# Designing a minibinder against FliW, swap by swap

Our target is the flagellar assembly factor FliW.

Target sequence: MIIQTKYHGEVKIKEEQMINFSNGIPGFLDQKQFVILPLSEESPFLVLQSLKNAELGFIVSSPFLFFNQYEFDLDETVVEILEVEDANDVEVMVILTMESSIEKTTANLRAPIIVNRKNMKAKQVILHDSAYHTKHLLEVASSC

Starting binder: SPWRFRRDLAMIVKPLRQLLERVPKMNPAFRAIARRAIEMIEGGASADELRRLAEELRREIERETDEMQRLNGFLILQMIEDAARKME

In silico complex, binder last:
């Protein structure tokens, strides 16, 4: 199928690439279908792109690329909703707020996006009991 | 809990492979060093050998002016240095 995207204009995707957020994303509850696209061929960053709204694309990345100490327990309710059978099928992403420089870019470590790669079901969860916040500067060796 | 998620330090080469796949237009020197790192880690290279490779990468990063390519370099550097510490 062909979709309109925020950063890449018109893009052809396969149906098996579609990620389903059955409850949408907080703030966008009517947006349930997304695809992951690379931000560019030179970048480790990805875009979580809405299939129905071209202007809705979140810049995302694995938090584990940038935050050595990041860890959390996934609530059993979320495991059941996403039908997770093996932790190795789970991909974790966080939304980035991209600034003019990498040194000012922040990650929302409080609200990771959980994707079950086996069935392509996803949910953004809130880590209510953690010390994480919505704007953590990226931790990259020697970039400071 | 079997549902605890964190950086997987037991599979050191996996992040390197993933980064190489994700960034097809990576600086060629960084890509070559990352591939060498994978081979060295899987071949049982010493911490000192990995640190020498990290020094080579650091010099290549210093020559790079593009911010995104420098980020790719620093991510690879961090993974090599983590591997070296684990070999000690």
């Amino acid at each position: 199928m062909i979709i309109q995207t925020k950063y890449h204009g018109e893009v052809k995707i396969k149906e098996e690439q579609m990620i389903n957020f059955s409850n949408g994303i907080p703030g966008f509850l009517d947006q349930k279908q997304f695809v992951i696209l690379p931000l560019s061929e030179e970048s480790p960053f990805l875009v979580l792109q809405s299939l129905k709204n071209a202007e809705l694309g979140f810049i995302v990345s694995s938090p584990f690329l940038f935050f050595n100490q990041y860890e959390f327990d996934l609530d059993e309710t979320v495991v059941e909703i996403l039908e997770v059978e093996d932790a190795n099928d789970v991909e974790v992403m966080v939304i980035l707020t991209m600034e003019s420089s990498i040194e000012k870019t922040t990650a929302n470590l409080r609200a990771p996006i959980i994707v079950n790669r086996k069935n392509m079901k996803a949910k953004q969860v809130i880590l209510h009991d953690s010390a994480y916040h919505t704007k953590h500067l990226l931790e990259v060796a020697s970039s400071c | 809990s079997p549902w605890r998620f964190r950086r997987d330090l037991a599979m050191i080469v996996k992040p390197l492979r993933q980064l190489l796949e994700r960034v097809p237009k990576m600086n060629p020197a960084f890509r070559a060093i990352a591939r060498r790192a994978i081979e060295m880690i899987e071949g049982g290279a010493s911490a000192d050998e990995l640190r020498r490779l990290a020094e080579e990468l650091r010099r290549e990063i210093e020559r790079e002016t593009d911010e995104m390519q420098r980020l790719n370099g620093f991510l690879i550097l961090q993974m090599i240095e983590d591997a070296a510490r684990k070999m000690e």

Every structure and outcome here is computed rather than measured, so any effect on binding is a prediction.

## Round 1: R4Q + F5Y

We begin in the binder's opening loop. R4 forms salt bridges with FliW's E71 and D73, while F5 nestles against the target's F72, L74, A87, V90 and V92.

The pair scores level with the starting design, which remains our reference. Q4 gives up the salt bridges, while Y5 keeps much of the ring's packing and hydrogen-bonds to the backbone of A87. Perhaps these effects cancel.

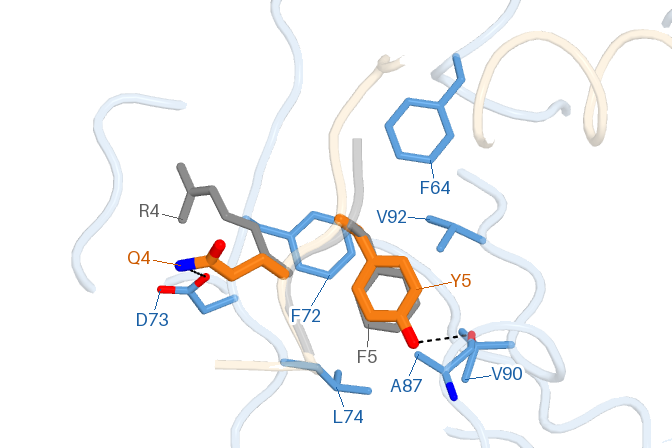
R4Q + F5Y near FliW's F72, D73, L74 and A87, with old side chains gray, new ones orange and target residues blue. Each close-up shows one of several predicted models, with close polar atoms joined by dashes; only those that persist from model to model count as bonds in the text.

## Round 2: L71H

Over in binder helix 4, L71 lies against FliW's P44, F45, I102 and V140.

Histidine scores below the reference. It reaches F66 but loses F45 and V140, and its polar ring probably suits this greasy patch less well.

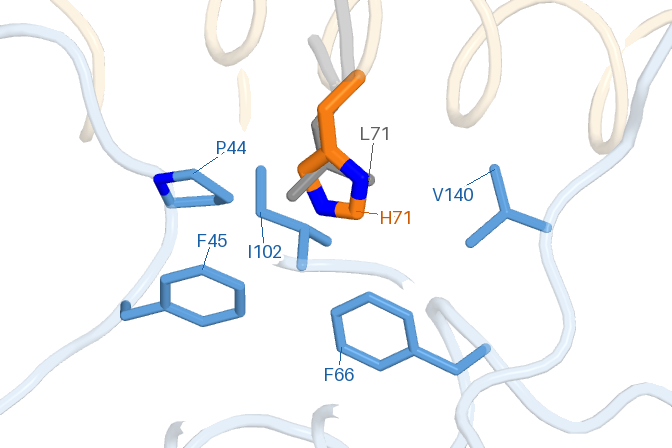
L71H with FliW's P44, F45, F66, I102 and V140.

## Round 3: F74T

Further along that helix, the binder's F74 rests on FliW's S142.

The score hardly moves, so we keep the reference. Threonine touches V140 and A141 instead, suggesting that a large ring is optional here.

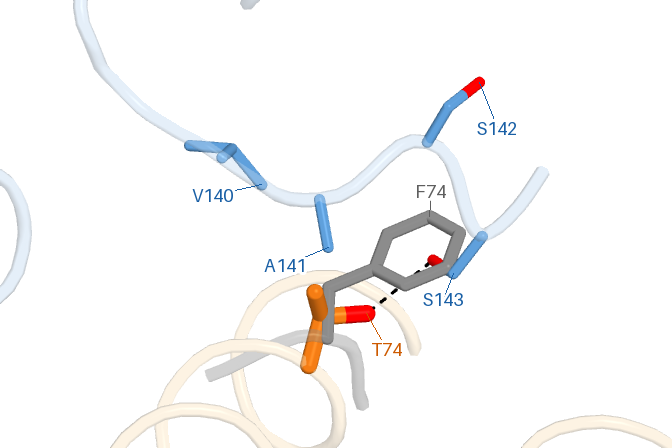
F74T beside FliW's V140 to S143.

## Round 4: E67A

The binder's E67 leans on FliW's I102 and hydrogen-bonds to its backbone.

Alanine scores on a par with the reference, which stays. It makes no lasting contact, so the glutamate's bond apparently adds little.

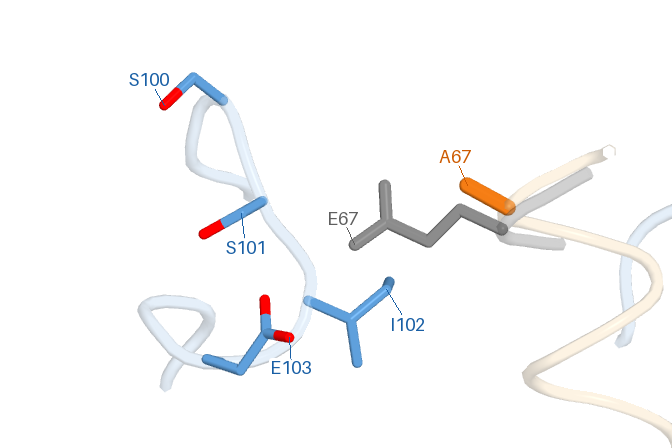
E67A beside FliW's S100 to E103.

## Round 5: F74L

We return to the binder's F74 and its contact with FliW's S142.

Again the result is a tie, and phenylalanine stays. Leucine meets V140 and S143, another sign that this spot accepts different shapes.

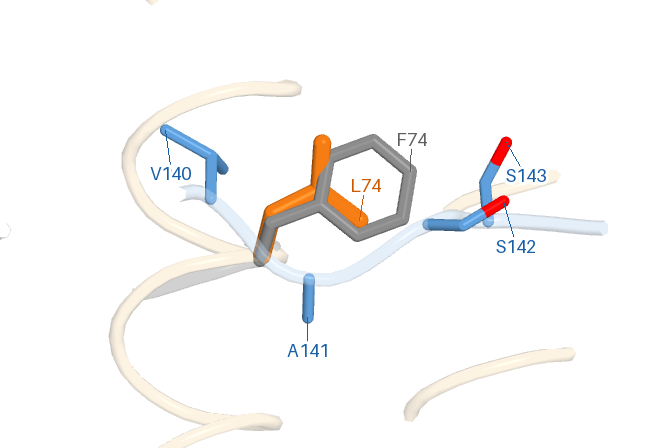
F74L beside FliW's V140 to S143.

## Round 6: Q18N

Q18, in binder helix 1, has no stable contact with the target.

The shorter amide scores above the reference, and we carry it forward. N18 only grazes FliW's E91, and the contacts do not explain the gain.

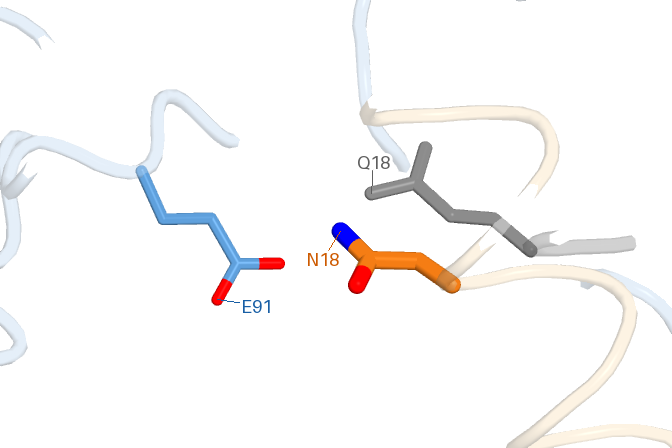
Q18N near FliW's E91.

## Round 7: W3D + K14T

The binder's W3 shares a backbone hydrogen bond with FliW's L74 and lies against V79, V84, D86 and A87. Binder K14 hydrogen-bonds to the backbone of the target's N88 and V90.

This design scores far below the reference. Neither new residue holds on to FliW, and the binder's R4 and F5 lose contacts too. Trading a large ring for a negative charge near D86 could loosen the loop, but we cannot divide the blame between the swaps.

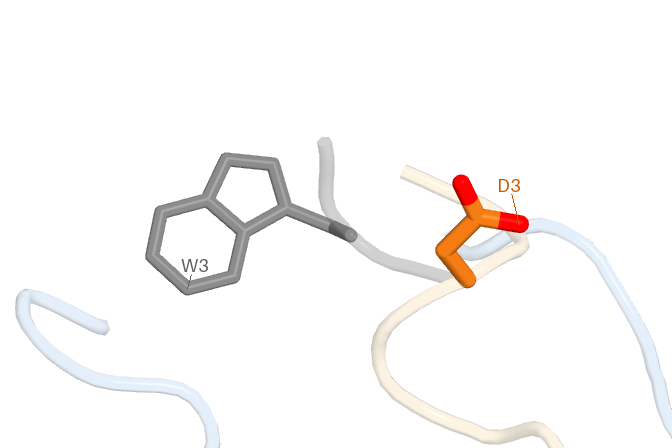
W3D, with the old binder laid onto the new pose and no target residue close enough to draw.

## Round 8: D82Q

Late in binder helix 4, D82 just brushes FliW's N68.

With glutamine, the design scores below the reference. Q82 gains a hydrogen bond to N68, but the binder's L71, F74 and Q78 each lose a contact. The longer side chain may nudge the helix out of place.

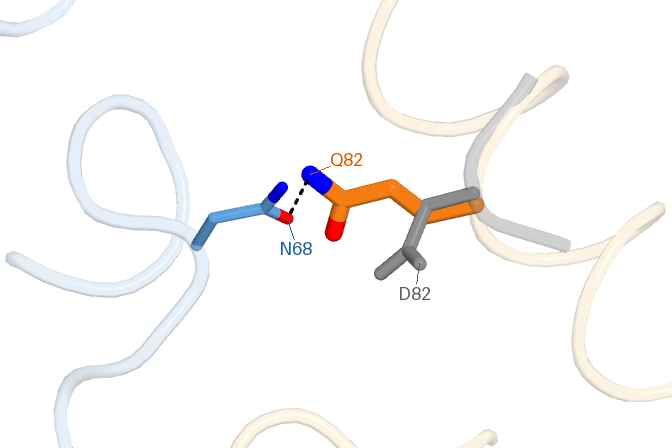
D82Q next to FliW's N68.

## Round 9: F5G

The binder's F5 sets its ring among FliW's F72, L74, A87 and V90, and makes a backbone hydrogen bond with F72.

Glycine scores far below the reference. The backbone bond survives, but the side-chain packing vanishes and the binder's R4 and R7 also lose contacts. The ring probably both fills a hydrophobic pocket and steadies the loop.

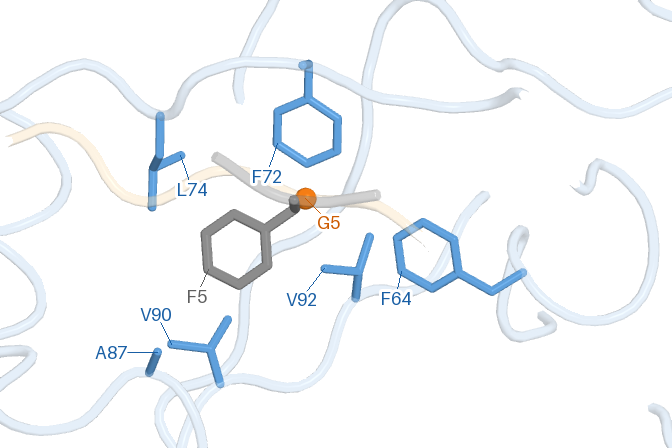
F5G among FliW's F72, L74, A87, V90 and V92.

## Round 10: Q78H

In binder helix 4, Q78 touches FliW's V140 and A141 and hydrogen-bonds to the backbone of L65 and A141.

The swap scores below the reference. Histidine retains only the V140 contact; its rigid ring likely cannot reach the backbone groups that a flexible amide can.

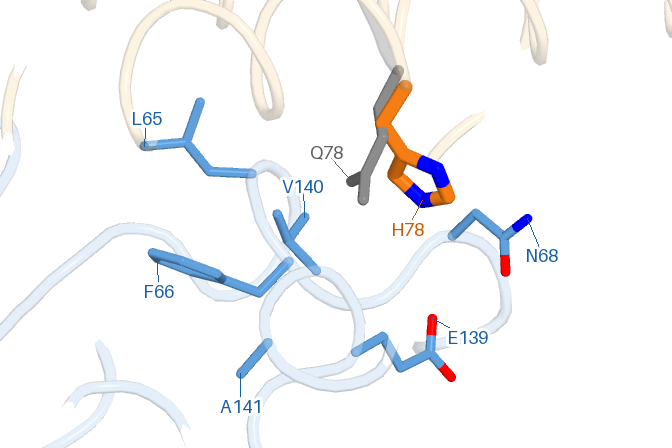
Q78H with FliW's L65, V140 and A141.

## Round 11: R22F + K25R

The binder's R22 touches FliW's L46 and forms a salt bridge with E91, but also sits near the positive R117. Binder K25 contacts the target's E41 and E42, holding E41 through a salt bridge and a backbone hydrogen bond.

Together they score about even, and the reference stands. F22 keeps L46, while R25 keeps both bonds to E41. At position 22, shedding a repulsion may offset losing an attraction.

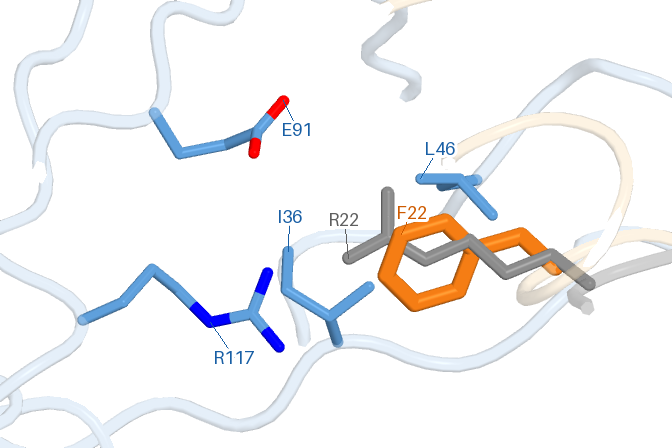
R22F near FliW's I36, L46, E91 and R117.

## Round 12: R22Y

Now binder R22 changes alone, in its place among FliW's L46, E91 and R117.

Tyrosine scores much like the reference and is not kept. It still touches L46 and now hydrogen-bonds to R117, which may make up for the lost salt bridge.

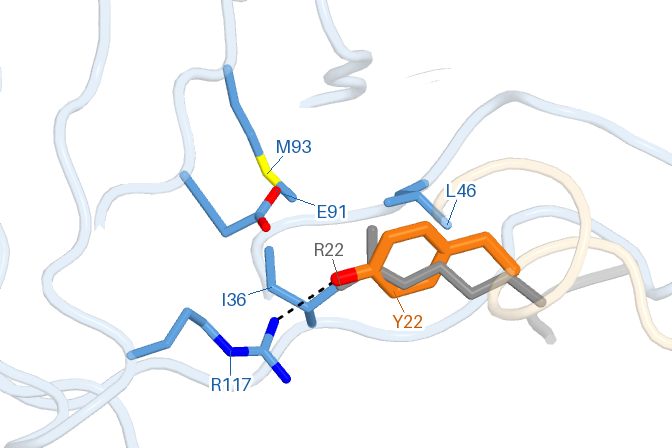
R22Y among FliW's L46, E91, M93 and R117.

## Round 13: R7L + L75I

The binder's R7 lies along FliW's F64 and N68, hydrogen-bonding to N68 and the backbone of F64. In binder helix 4, L75 meets the target's P44, L65 and F66.

This pair scores above the reference and replaces it. L7 keeps the packing without the hydrogen bonds, I75 keeps the same partners, and binder D82 now bonds to N68. Leucine may suit the F64 ring better than a charged side chain does, though neither swap is tested alone.

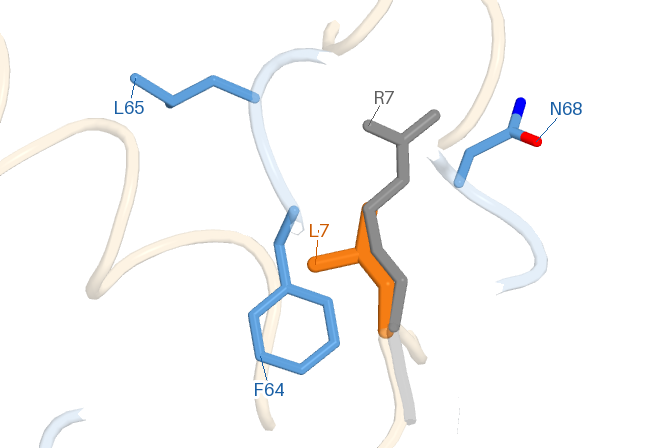
R7L beside FliW's F64, L65 and N68.

## Round 14: M11I + K25R

In binder helix 1, M11 only skims FliW's N88. Binder K25 still touches the target's E42 and bonds to E41.

The combination scores below the reference, although the contacts are essentially unchanged. Isoleucine's branching may fit the helix less comfortably, but the contacts offer no explanation and we cannot single out either swap.

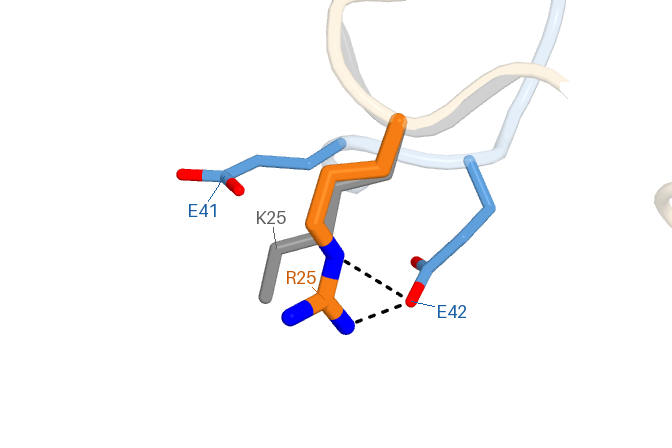
K25R beside FliW's E41 and E42.

## Round 15: R22Y

We revisit this swap on the newer reference, where binder R22 still sits by FliW's L46, E91 and R117.

Once more it scores level, so arginine stays. This time tyrosine hydrogen-bonds to E91. Every residue tried here touches L46, which may matter more than the choice of polar partner.

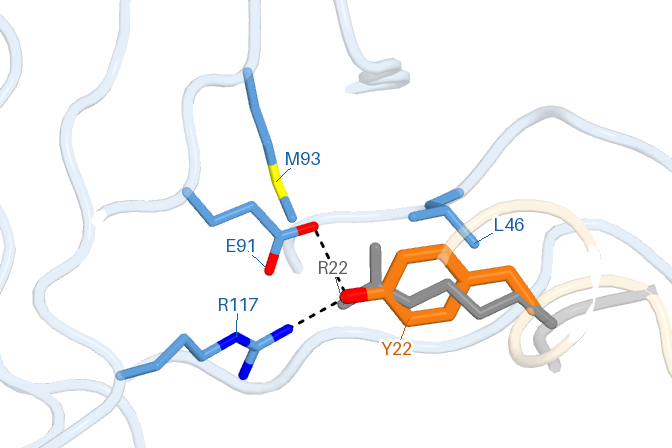
R22Y with FliW's L46, E91, M93 and R117.

## Round 16: P24L

In the loop after binder helix 1, P24 rests against FliW's E41.

The score is little changed, and the reference holds. Leucine adds a backbone hydrogen bond with E41, but any benefit may be offset by losing proline's rigidity.

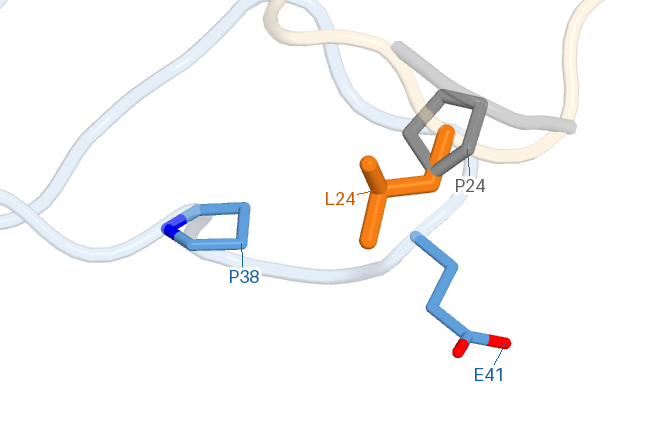
P24L near FliW's P38 and E41.

## Round 17: P15L

P15 sits within binder helix 1, touching FliW's F64.

Leucine scores above the reference and is kept. It reaches both F64 and L65, while binder M11 regains F64 and binder F5 picks up V92, although binder Q78 loses backbone bonds. A larger hydrophobic side chain probably covers this patch better, and removing proline may also favor the helix.

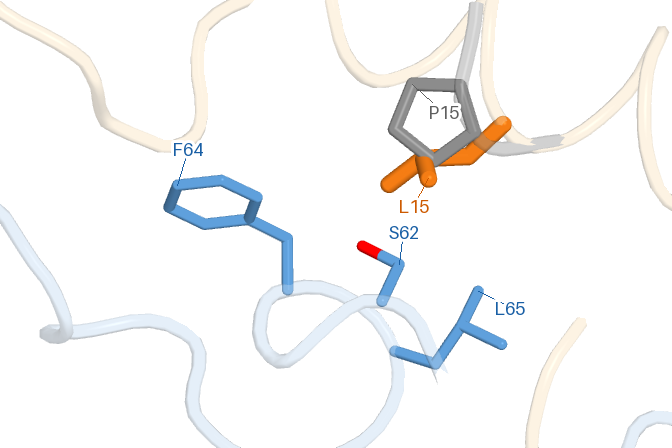
P15L beside FliW's S62, F64 and L65.

## The resulting design

The best design carries R7L + P15L + Q18N + L75I. It scores far above the start, and its interface is predicted with confidence.

Final binder: SPWRFRLDLAMIVKLLRNLLERVPKMNPAFRAIARRAIEMIEGGASADELRRLAEELRREIERETDEMQRLNGFIILQMIEDAARKME

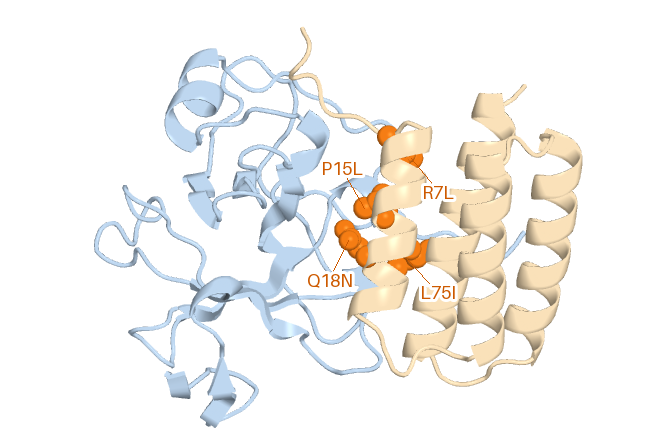
The whole final complex, with FliW pale blue, the binder pale orange and side chains that differ from the start as orange spheres.

## What FliW wants from a binder

The predictions favor hydrophobic coverage of several patches. In the binder's opening loop, keep large rings at positions 3 and 5, against the target surface running through F72, L74, V79, A87 and V90. Cover FliW's F64 and L65 with the leucines at binder positions 7 and 15. From helix 4, present aliphatic side chains at 71 and 75 to the target's P44, F45, L65 and F66.

Among the binder's polar residues, the predictions favor asparagine at 18 and keeping Q78 and D82. K14 reaches the target's backbone and K25 pairs with its E41, though neither is tested alone. Binder positions 22, 24, 67 and 74 tolerate the alternatives tried.

Avoid stripping the ring from binder position 5, putting histidine at 71 or 78, or lengthening 82 to glutamine, and avoid the pairs W3D + K14T and M11I + K25R. In these predictions, an extra hydrogen bond alone is no reason to prefer a design, while well-placed hydrophobic side chains appear to carry the interface.